# Antibody variants against a Corynebacterium XRE family transcriptional regulator

The target is an XRE family transcriptional regulator from Corynebacterium: MTNATHLAGVIPAWEVRHRIQRAREVAGLRQPQLAEAIGVSRATLANVEQGVREPRRGELIAIAFATGVDLQWLETGNAPAGNDPEGGVMVGHQGLEPRTR

The starting antibody Fv, numbered sequentially along each chain, is: VH: QVQLQESGPGLVKPSQTLSLTCSFSGFSSSSSYVGFGWIRQPSGKGLEWLAHILGEDYILYNPSLKSRLTISKDTSKNQVSLKITSVTAADTAVYFCAHLGSPYWELDYWGQGTLVTVSS VL: DIQMTQSTSSLSASVGDRVTITCRASQSVVKRVNWYQQKPGKAVKLLIYYASNLQSGVPSRFSGSGSGTDYTLTISSLQQEDFATYFCQQWLTLPFTFGQGTKLEIK

The two are predicted to dock like this:
């Protein structure tokens, strides 16, 4: 019966603007609060979240610091290798060493 | 392990530029987006945040001091530097550099600090 | 600027006591608070991040709590090595301000 309920469909890609918005929401921050934490105007952050402007890499690093999300995920949409979202452990040397606390 | 050491002039005359250097070690090659900060503490007083530098060149300054501060990083020398222009006696303090860990703006490793006195 | 106020500048206690150090923000900081320990002649040490998370290598007798404007650092059973000055810091908005510090003196 599992196949009878499965519907094929397009899986939309997560763009960086969607990941930034999600990071802010999970952190419990409104746009003005995140903007102030990373040293940009609210309008600048809104433009990034709407896709009007591409984020600079330094802005992504600052967003990761302000929200606590993994920088690799924020930059690429990919979790670190061997990642278990509930586990949150460092997973070795795949060219990135996420910080865990 | 991360290690940091501040170096500064000790004594600076009013109106001059104060230059500080922080030497750091103990980073992996993946730490190219590591951050650093400068904090100061006037004698017998609390800590004042001055600046952060994230990655190569993303800089945050204390807004009240922004016009007088310049932070920079030289990864080839493993150094972070801070300049404060037009100093006064109010700039007399112990100056600390510190490492920014991953999230939550944690200053997880600090240097021992260096005293700078601004005096005629 | 968000003011962080540690209303007690100095606190005396005995080994074994439970100690609570408070920090009040001038507006809600949404748990964006870190706690630091400063001892004479030693590097400043991170204790607690994001209001309540214990930094690796910090003894479990240290804990943090709070929300909104009111935050606390607690030492459940004071040890001789805990003589130090303790600072809170908010990181919700620039500048990332510190409290004035609370000096803990052990009788």

All structures and binding outcomes here are computed, and none is measured.

1. What happens when the starting design takes heavy-chain Ser102→Phe + light-chain Arg32→Val? Prediction: the variant ranks far worse. Light-chain Arg32, in CDR-L1, hydrogen-bonds to the backbone of target Ala27 and lies against target Leu29, while heavy-chain Ser102, in CDR-H3, only grazes target Phe65 and Arg99. Valine is short and its side chain cannot make that bond, but the variant has no reliable modelled placement, and either mutation could be responsible.

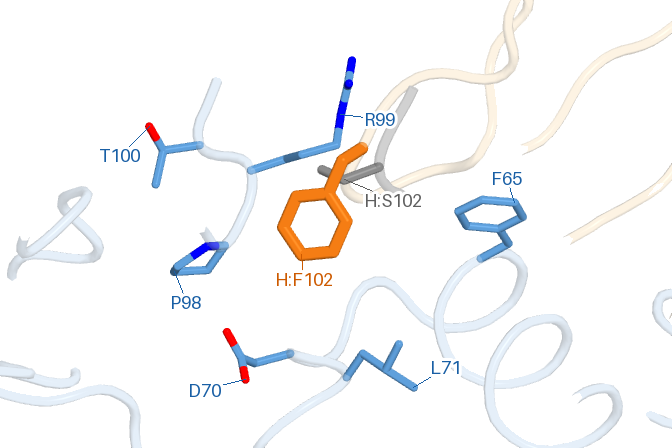
Heavy-chain Ser102→Phe is overlaid on the earlier pose, with the old side chain gray, the new one orange, and target Phe65, Asp70, Leu71 and Arg99 among the residues in blue. In every panel, a dashed line is a polar contact in that particular model; the text counts only contacts that most of the models share.

2. How does light-chain Arg32→Tyr fare on its own? Prediction: it is expected to weaken binding greatly, so the start remains the running best. Tyrosine can donate a hydrogen bond, but its rigid ring may be unable to follow arginine's flexible path past target Leu29 to Ala27. The new pose is too uncertain to confirm this.

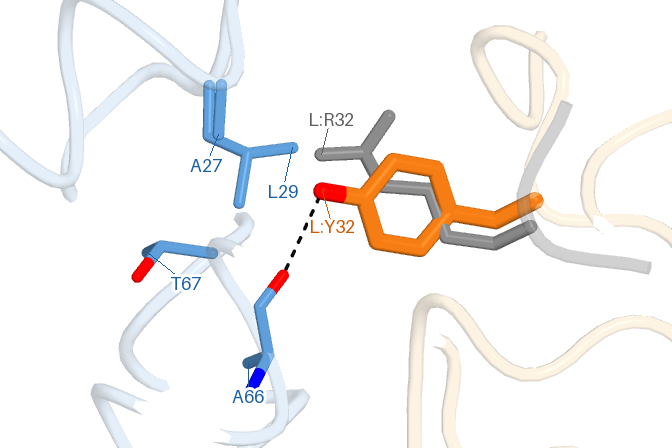
Light-chain Arg32→Tyr is shown with target Ala27, Leu29, Ala66 and Thr67.

3. What does light-chain Thr93→Ser, in CDR-L3, do? Prediction: it ranks far better and becomes the running best. Both side chains rest against Glu36 in a target helix, and serine keeps the hydroxyl while shedding a methyl group. The smaller residue may fit more comfortably, but the unchanged contact does not explain so large a gain.

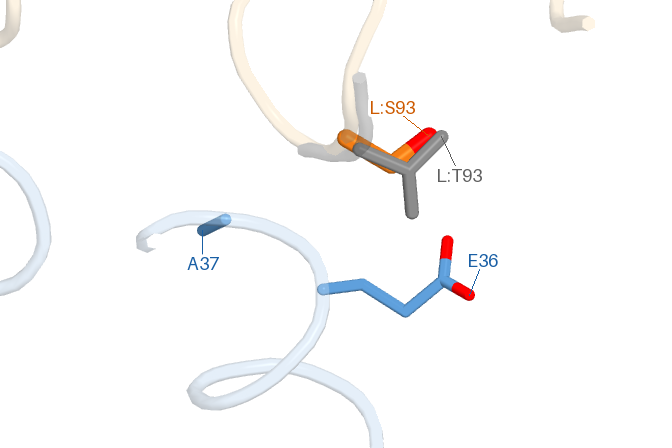
Light-chain Thr93→Ser appears beside target Glu36 and Ala37.

4. With light-chain Ser93 carried forward, what follows from heavy-chain Tyr33→Leu + light-chain Arg32→Gln? Prediction: the pair underperforms in silico. In the running best, heavy-chain Tyr33 of CDR-H1 contacts target Ala64, Phe65 and Leu71 and hydrogen-bonds to the backbone of target Val69 and Leu71. Leucine keeps only the Ala64 and Phe65 contacts, while glutamine gives up the arginine's interactions and merely brushes target Gln33. The pose shifts, and heavy-chain Ser102 gains a bond to the target Phe65 backbone as heavy-chain Tyr104 loses one. Lost polar anchors at either mutated site could account for the decline.

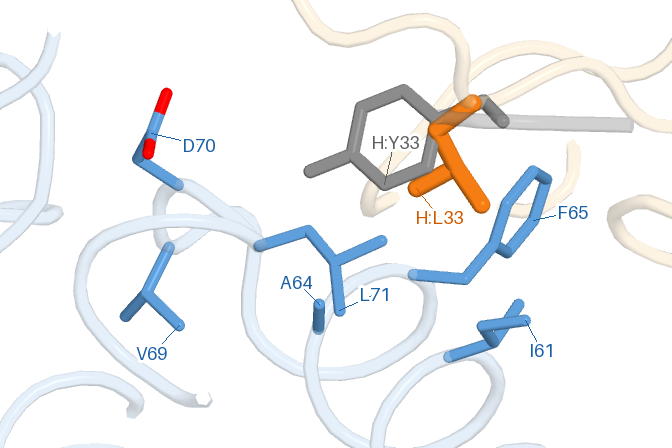
Heavy-chain Tyr33→Leu is shown with target Ile61, Ala64, Phe65, Val69 and Leu71.

5. Where does light-chain Arg32→Asn + Val33→Leu rank? Prediction: far worse than the running best. Asparagine is polar but probably too short to reach the target Ala27 backbone as arginine does. Light-chain Val33 has no consistent target contact, so enlarging it might act through the shape of the loop. No dependable pose emerges, and the two effects cannot be separated.

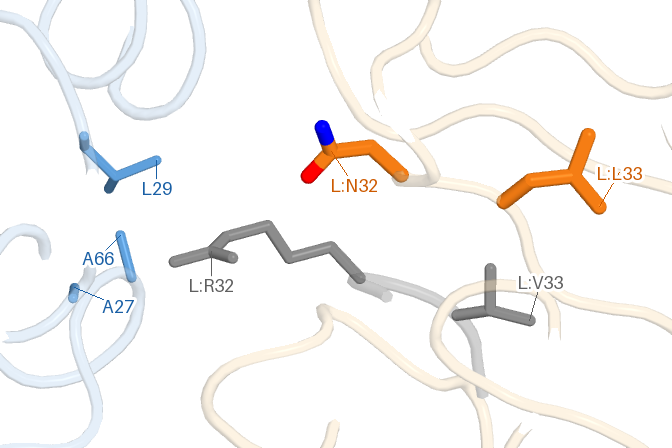
Light-chain Arg32→Asn + Val33→Leu appears with target Ala27, Leu29 and Ala66.

6. What does light-chain Arg32→Tyr do now that light-chain Ser93 is present? Prediction: the modelled complex is greatly destabilized. As in variant 2, the antibody cannot be placed with confidence, which suggests that the serine does not make up for losing arginine's hold on target Ala27 and Leu29.

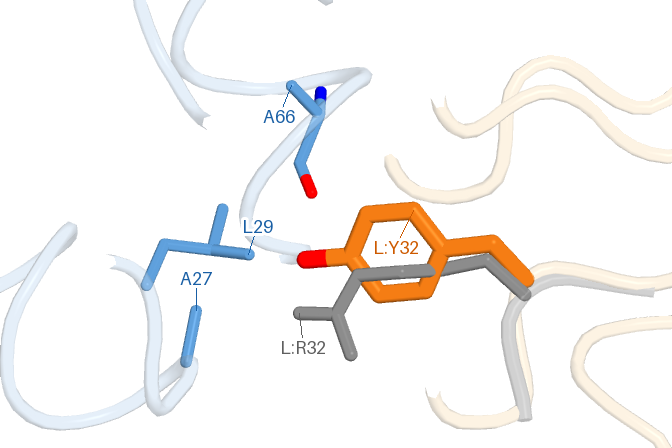
Light-chain Arg32→Tyr is overlaid on the earlier pose near target Ala27, Leu29 and Ala66.

7. How does heavy-chain Tyr104→Ser, in CDR-H3, compare? Prediction: it ranks worse. The main-chain hydrogen bond with target Phe65 survives, since it needs no particular side chain, but the contact with target Gly68 disappears. Glycine leaves the backbone exposed, a surface that a flat ring can cover well. Heavy-chain Tyr33 also loses its two bonds to the target backbone, and new bonds from light-chain Arg32 and Leu92 to target Ala66 and Ala37, respectively, apparently do not compensate.

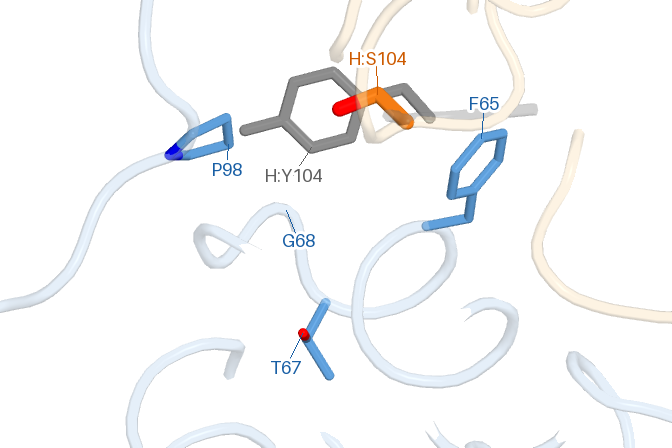
Heavy-chain Tyr104→Ser is shown with target Phe65, Thr67, Gly68 and Pro98.

8. What comes of heavy-chain Tyr58→Arg + light-chain Ser93→Ile? Prediction: it underperforms by a wide margin in silico. Heavy-chain Tyr58, in CDR-H2, lies along target Gly58, Glu59 and Ala62 and hydrogen-bonds to the target Ile38 backbone. Arginine might seem a good partner for that glutamate, but it gives up the ring, while isoleucine puts branched, nonpolar bulk beside target Glu36. Either could hurt, and the new contacts cannot be modelled reliably.

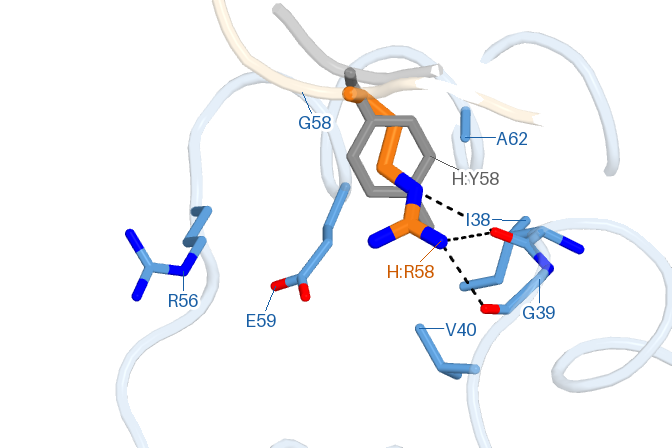
Heavy-chain Tyr58→Arg appears with target Ile38, Arg56, Gly58, Glu59 and Ala62.

9. What about heavy-chain Ser102→Met + light-chain Leu92→Arg? Prediction: binding is expected to weaken sharply. The serine only skims target Phe65, and the leucine, in CDR-L3, lightly touches target Leu29, Gln33 and Ala37. Longer side chains or the added charge may be hard to accommodate, but such faint contacts and an unresolved new pose leave the cause open.

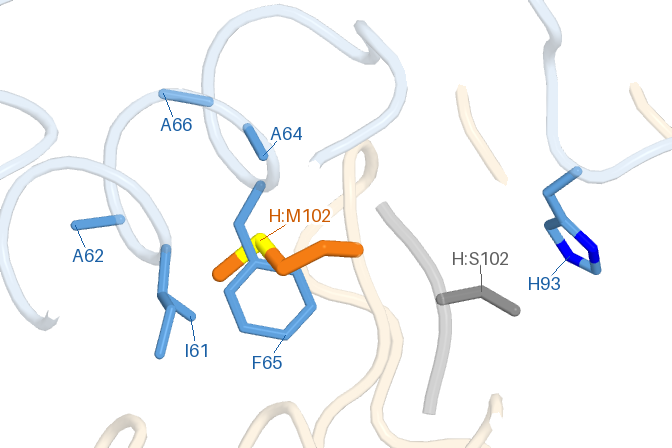
Heavy-chain Ser102→Met is overlaid on the earlier pose near target Ile61, Ala62, Ala64, Phe65 and Ala66.

10. How does heavy-chain Tyr33→Val + Tyr104→Ser fare? Prediction: the variant ranks worse. Valine makes no lasting target contact, giving up tyrosine's packing and its bonds to target Val69 and Leu71. Serine again keeps the main-chain bond with target Phe65 but leaves target Gly68. Heavy-chain Val34 now touches target Phe65 and light-chain Arg32 bonds to target Ala66, seemingly too little to replace two aromatic rings.

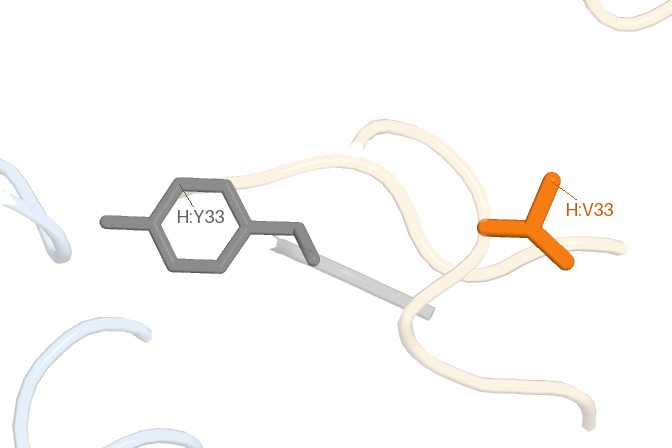
Heavy-chain Tyr33→Val is shown with the old binder overlaid on the new pose and no target residue near enough to draw.

11. What is the effect of light-chain Arg32→Leu alone? Prediction: it is computed to destabilize the complex severely. Leucine could in principle sit against target Leu29, but its side chain offers no hydrogen bond to target Ala27. Although no trustworthy pose results, the outcome suggests that a hydrophobic side chain is not enough here.

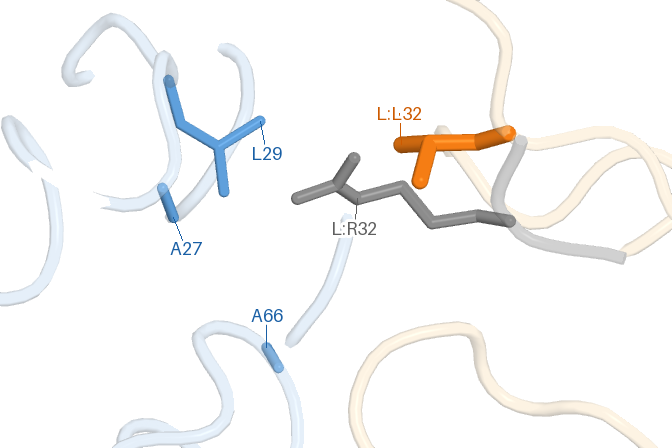
Light-chain Arg32→Leu appears with target Ala27, Leu29 and Ala66.

12. Where does heavy-chain Tyr58→Leu + light-chain Tyr49→Phe land? Prediction: it ranks far worse. Leucine still meets target Gly58 and Ala62, but loses target Glu59 and the bond to the target Ile38 backbone. Heavy-chain Tyr33 also lets go of target Phe65 and Val69. The new phenylalanine, in the light-chain framework, picks up a contact with target Arg99. The heavy-chain losses look the likelier cause, though neither mutation is tested alone.

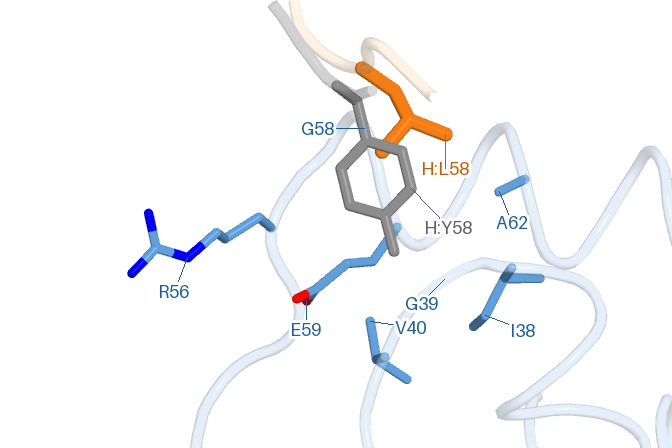
Heavy-chain Tyr58→Leu is shown with target Ile38, Gly58, Glu59 and Ala62.

13. What happens with heavy-chain Leu54→Phe + light-chain Asn53→Ser? Prediction: the pair greatly underperforms in silico. In CDR-H2, phenylalanine meets the same target residues as leucine, Ile61, Ala62 and Phe65, while the CDR-L2 position has no steady contact before or after. Heavy-chain Ser32 gains a bond to target Arg57, and heavy-chain Tyr33 loses both of its bonds to the target backbone. The ring may crowd this helix face, but the contacts do not fully explain the size of the drop.

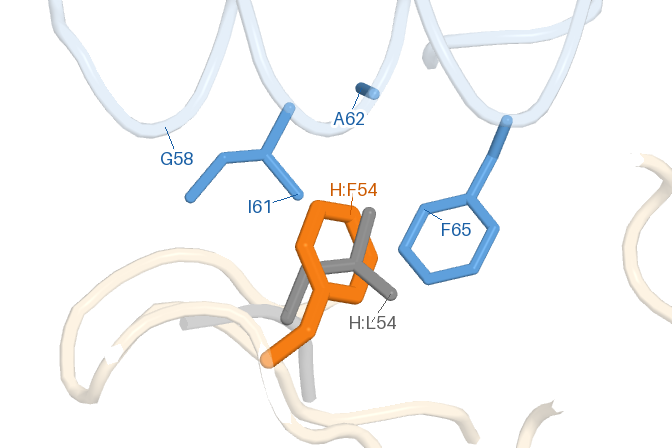
Heavy-chain Leu54→Phe appears with target Gly58, Ile61, Ala62 and Phe65.

14. How does heavy-chain Ser102→Tyr + Trp105→Ser compare? Prediction: it is expected to strengthen binding and becomes the running best. The new tyrosine lies against target Ala64 and Phe65 and bonds to the backbone of target Val69 and Leu71, largely taking over from heavy-chain Tyr33. The new serine trades tryptophan's packing against target Ala62, Phe65 and Ala66 for a bond to the Phe65 backbone. Elsewhere, heavy-chain Ser32 bonds to target Arg57, heavy-chain Leu60 reaches target Ile38, and light-chain Arg32 bonds to target Ala66. Redistributing bulk within CDR-H3 may let the neighbouring loops settle closer.

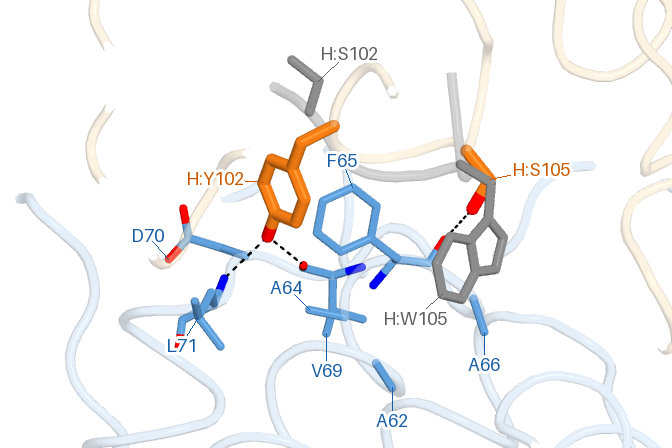
Heavy-chain Ser102→Tyr + Trp105→Ser is shown with target Ala62, Ala64, Phe65, Ala66, Val69 and Leu71.

15. From that design, what does heavy-chain Tyr102→Ser + Ser105→Phe do? Prediction: it ranks better and is carried forward. The restored serine gives up tyrosine's hydrogen bonds and only grazes target Phe65, while phenylalanine replaces a polar bond with packing against target Phe65 and Ala66. The pose shifts, heavy-chain Tyr33 meets target Ile61, and heavy-chain Tyr104 makes its main-chain bond with target Phe65. The net change from variant 3 is just heavy-chain Trp105→Phe, suggesting that the smaller ring suits this nonpolar patch better.

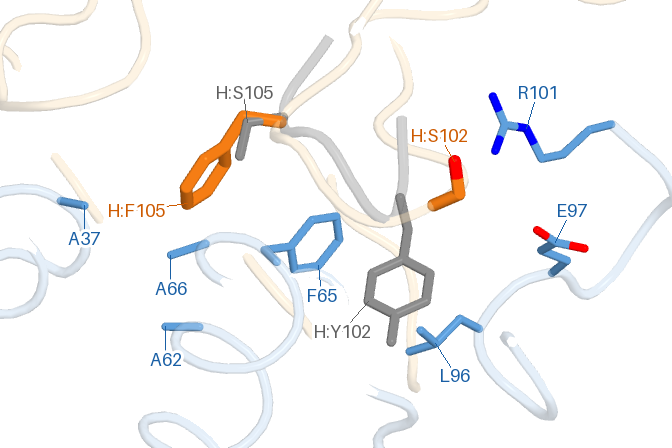
Heavy-chain Tyr102→Ser + Ser105→Phe appears with target Ala37, Ala62, Phe65 and Ala66.

16. What results from heavy-chain Gly101→Ser + Tyr104→Leu? Prediction: it underperforms the running best in silico. Heavy-chain position 101 has no consistent target contact in either form, though replacing glycine may restrict the loop. Leucine loses tyrosine's interactions with target Phe65 and Gly68 and meets target Leu96 and Pro98 instead. The pose shifts, and heavy-chain Tyr33 leaves target Ile61. This agrees with variant 7 on the value of the ring, although either mutation may contribute.

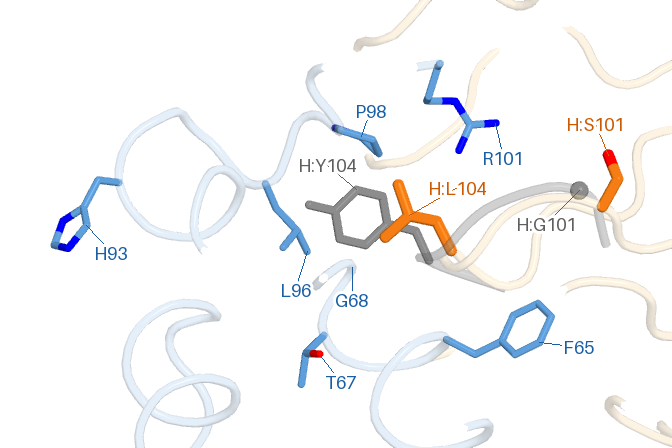
Heavy-chain Gly101→Ser + Tyr104→Leu is shown with target Phe65, Gly68, Leu96 and Pro98.

The overall best is variant 15, which ranks far better than the start and has a confidently modelled interface. It differs from the start by light-chain Thr93→Ser + heavy-chain Trp105→Phe.

Its sequence is: VH: QVQLQESGPGLVKPSQTLSLTCSFSGFSSSSSYVGFGWIRQPSGKGLEWLAHILGEDYILYNPSLKSRLTISKDTSKNQVSLKITSVTAADTAVYFCAHLGSPYFELDYWGQGTLVTVSS VL: DIQMTQSTSSLSASVGDRVTITCRASQSVVKRVNWYQQKPGKAVKLLIYYASNLQSGVPSRFSGSGSGTDYTLTISSLQQEDFATYFCQQWLSLPFTFGQGTKLEIK

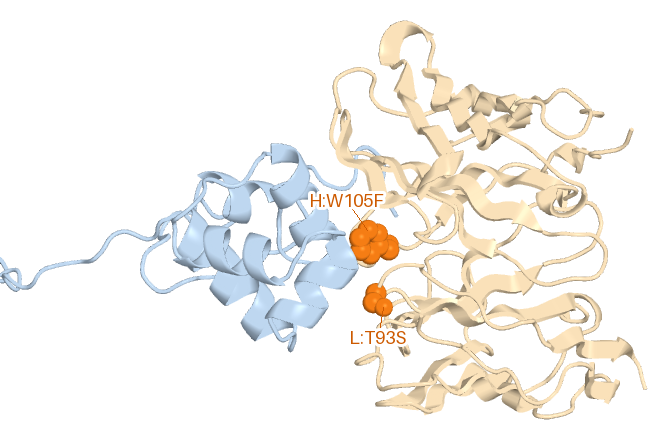
The whole final complex is shown with the target pale blue, the binder pale orange and the side chains that differ from the start as orange spheres.

The predictions favor a binder that covers the target helix around Phe65 with nonpolar side chains: heavy-chain Tyr33, Leu54, Leu100, Pro103 and Phe105, with light-chain Trp91 on target Ala66. Around this patch, they favor hydrogen bonds to the target backbone. Light-chain position 32 calls for arginine, a long, flexible donor that reaches target Ala27 and Ala66. Heavy-chain Tyr58 pairs ring packing with a bond to target Ile38, and heavy-chain Tyr104 covers target Gly68 while its main chain bonds to target Phe65.

The rankings also favor modest size, with serine over threonine at light-chain 93 and phenylalanine over tryptophan at heavy-chain 105. They argue against replacing light-chain Arg32 or removing the ring of heavy-chain Tyr104. On the weaker evidence of paired mutations, they also discourage replacing heavy-chain Tyr33 or Tyr58, or enlarging heavy-chain Leu54.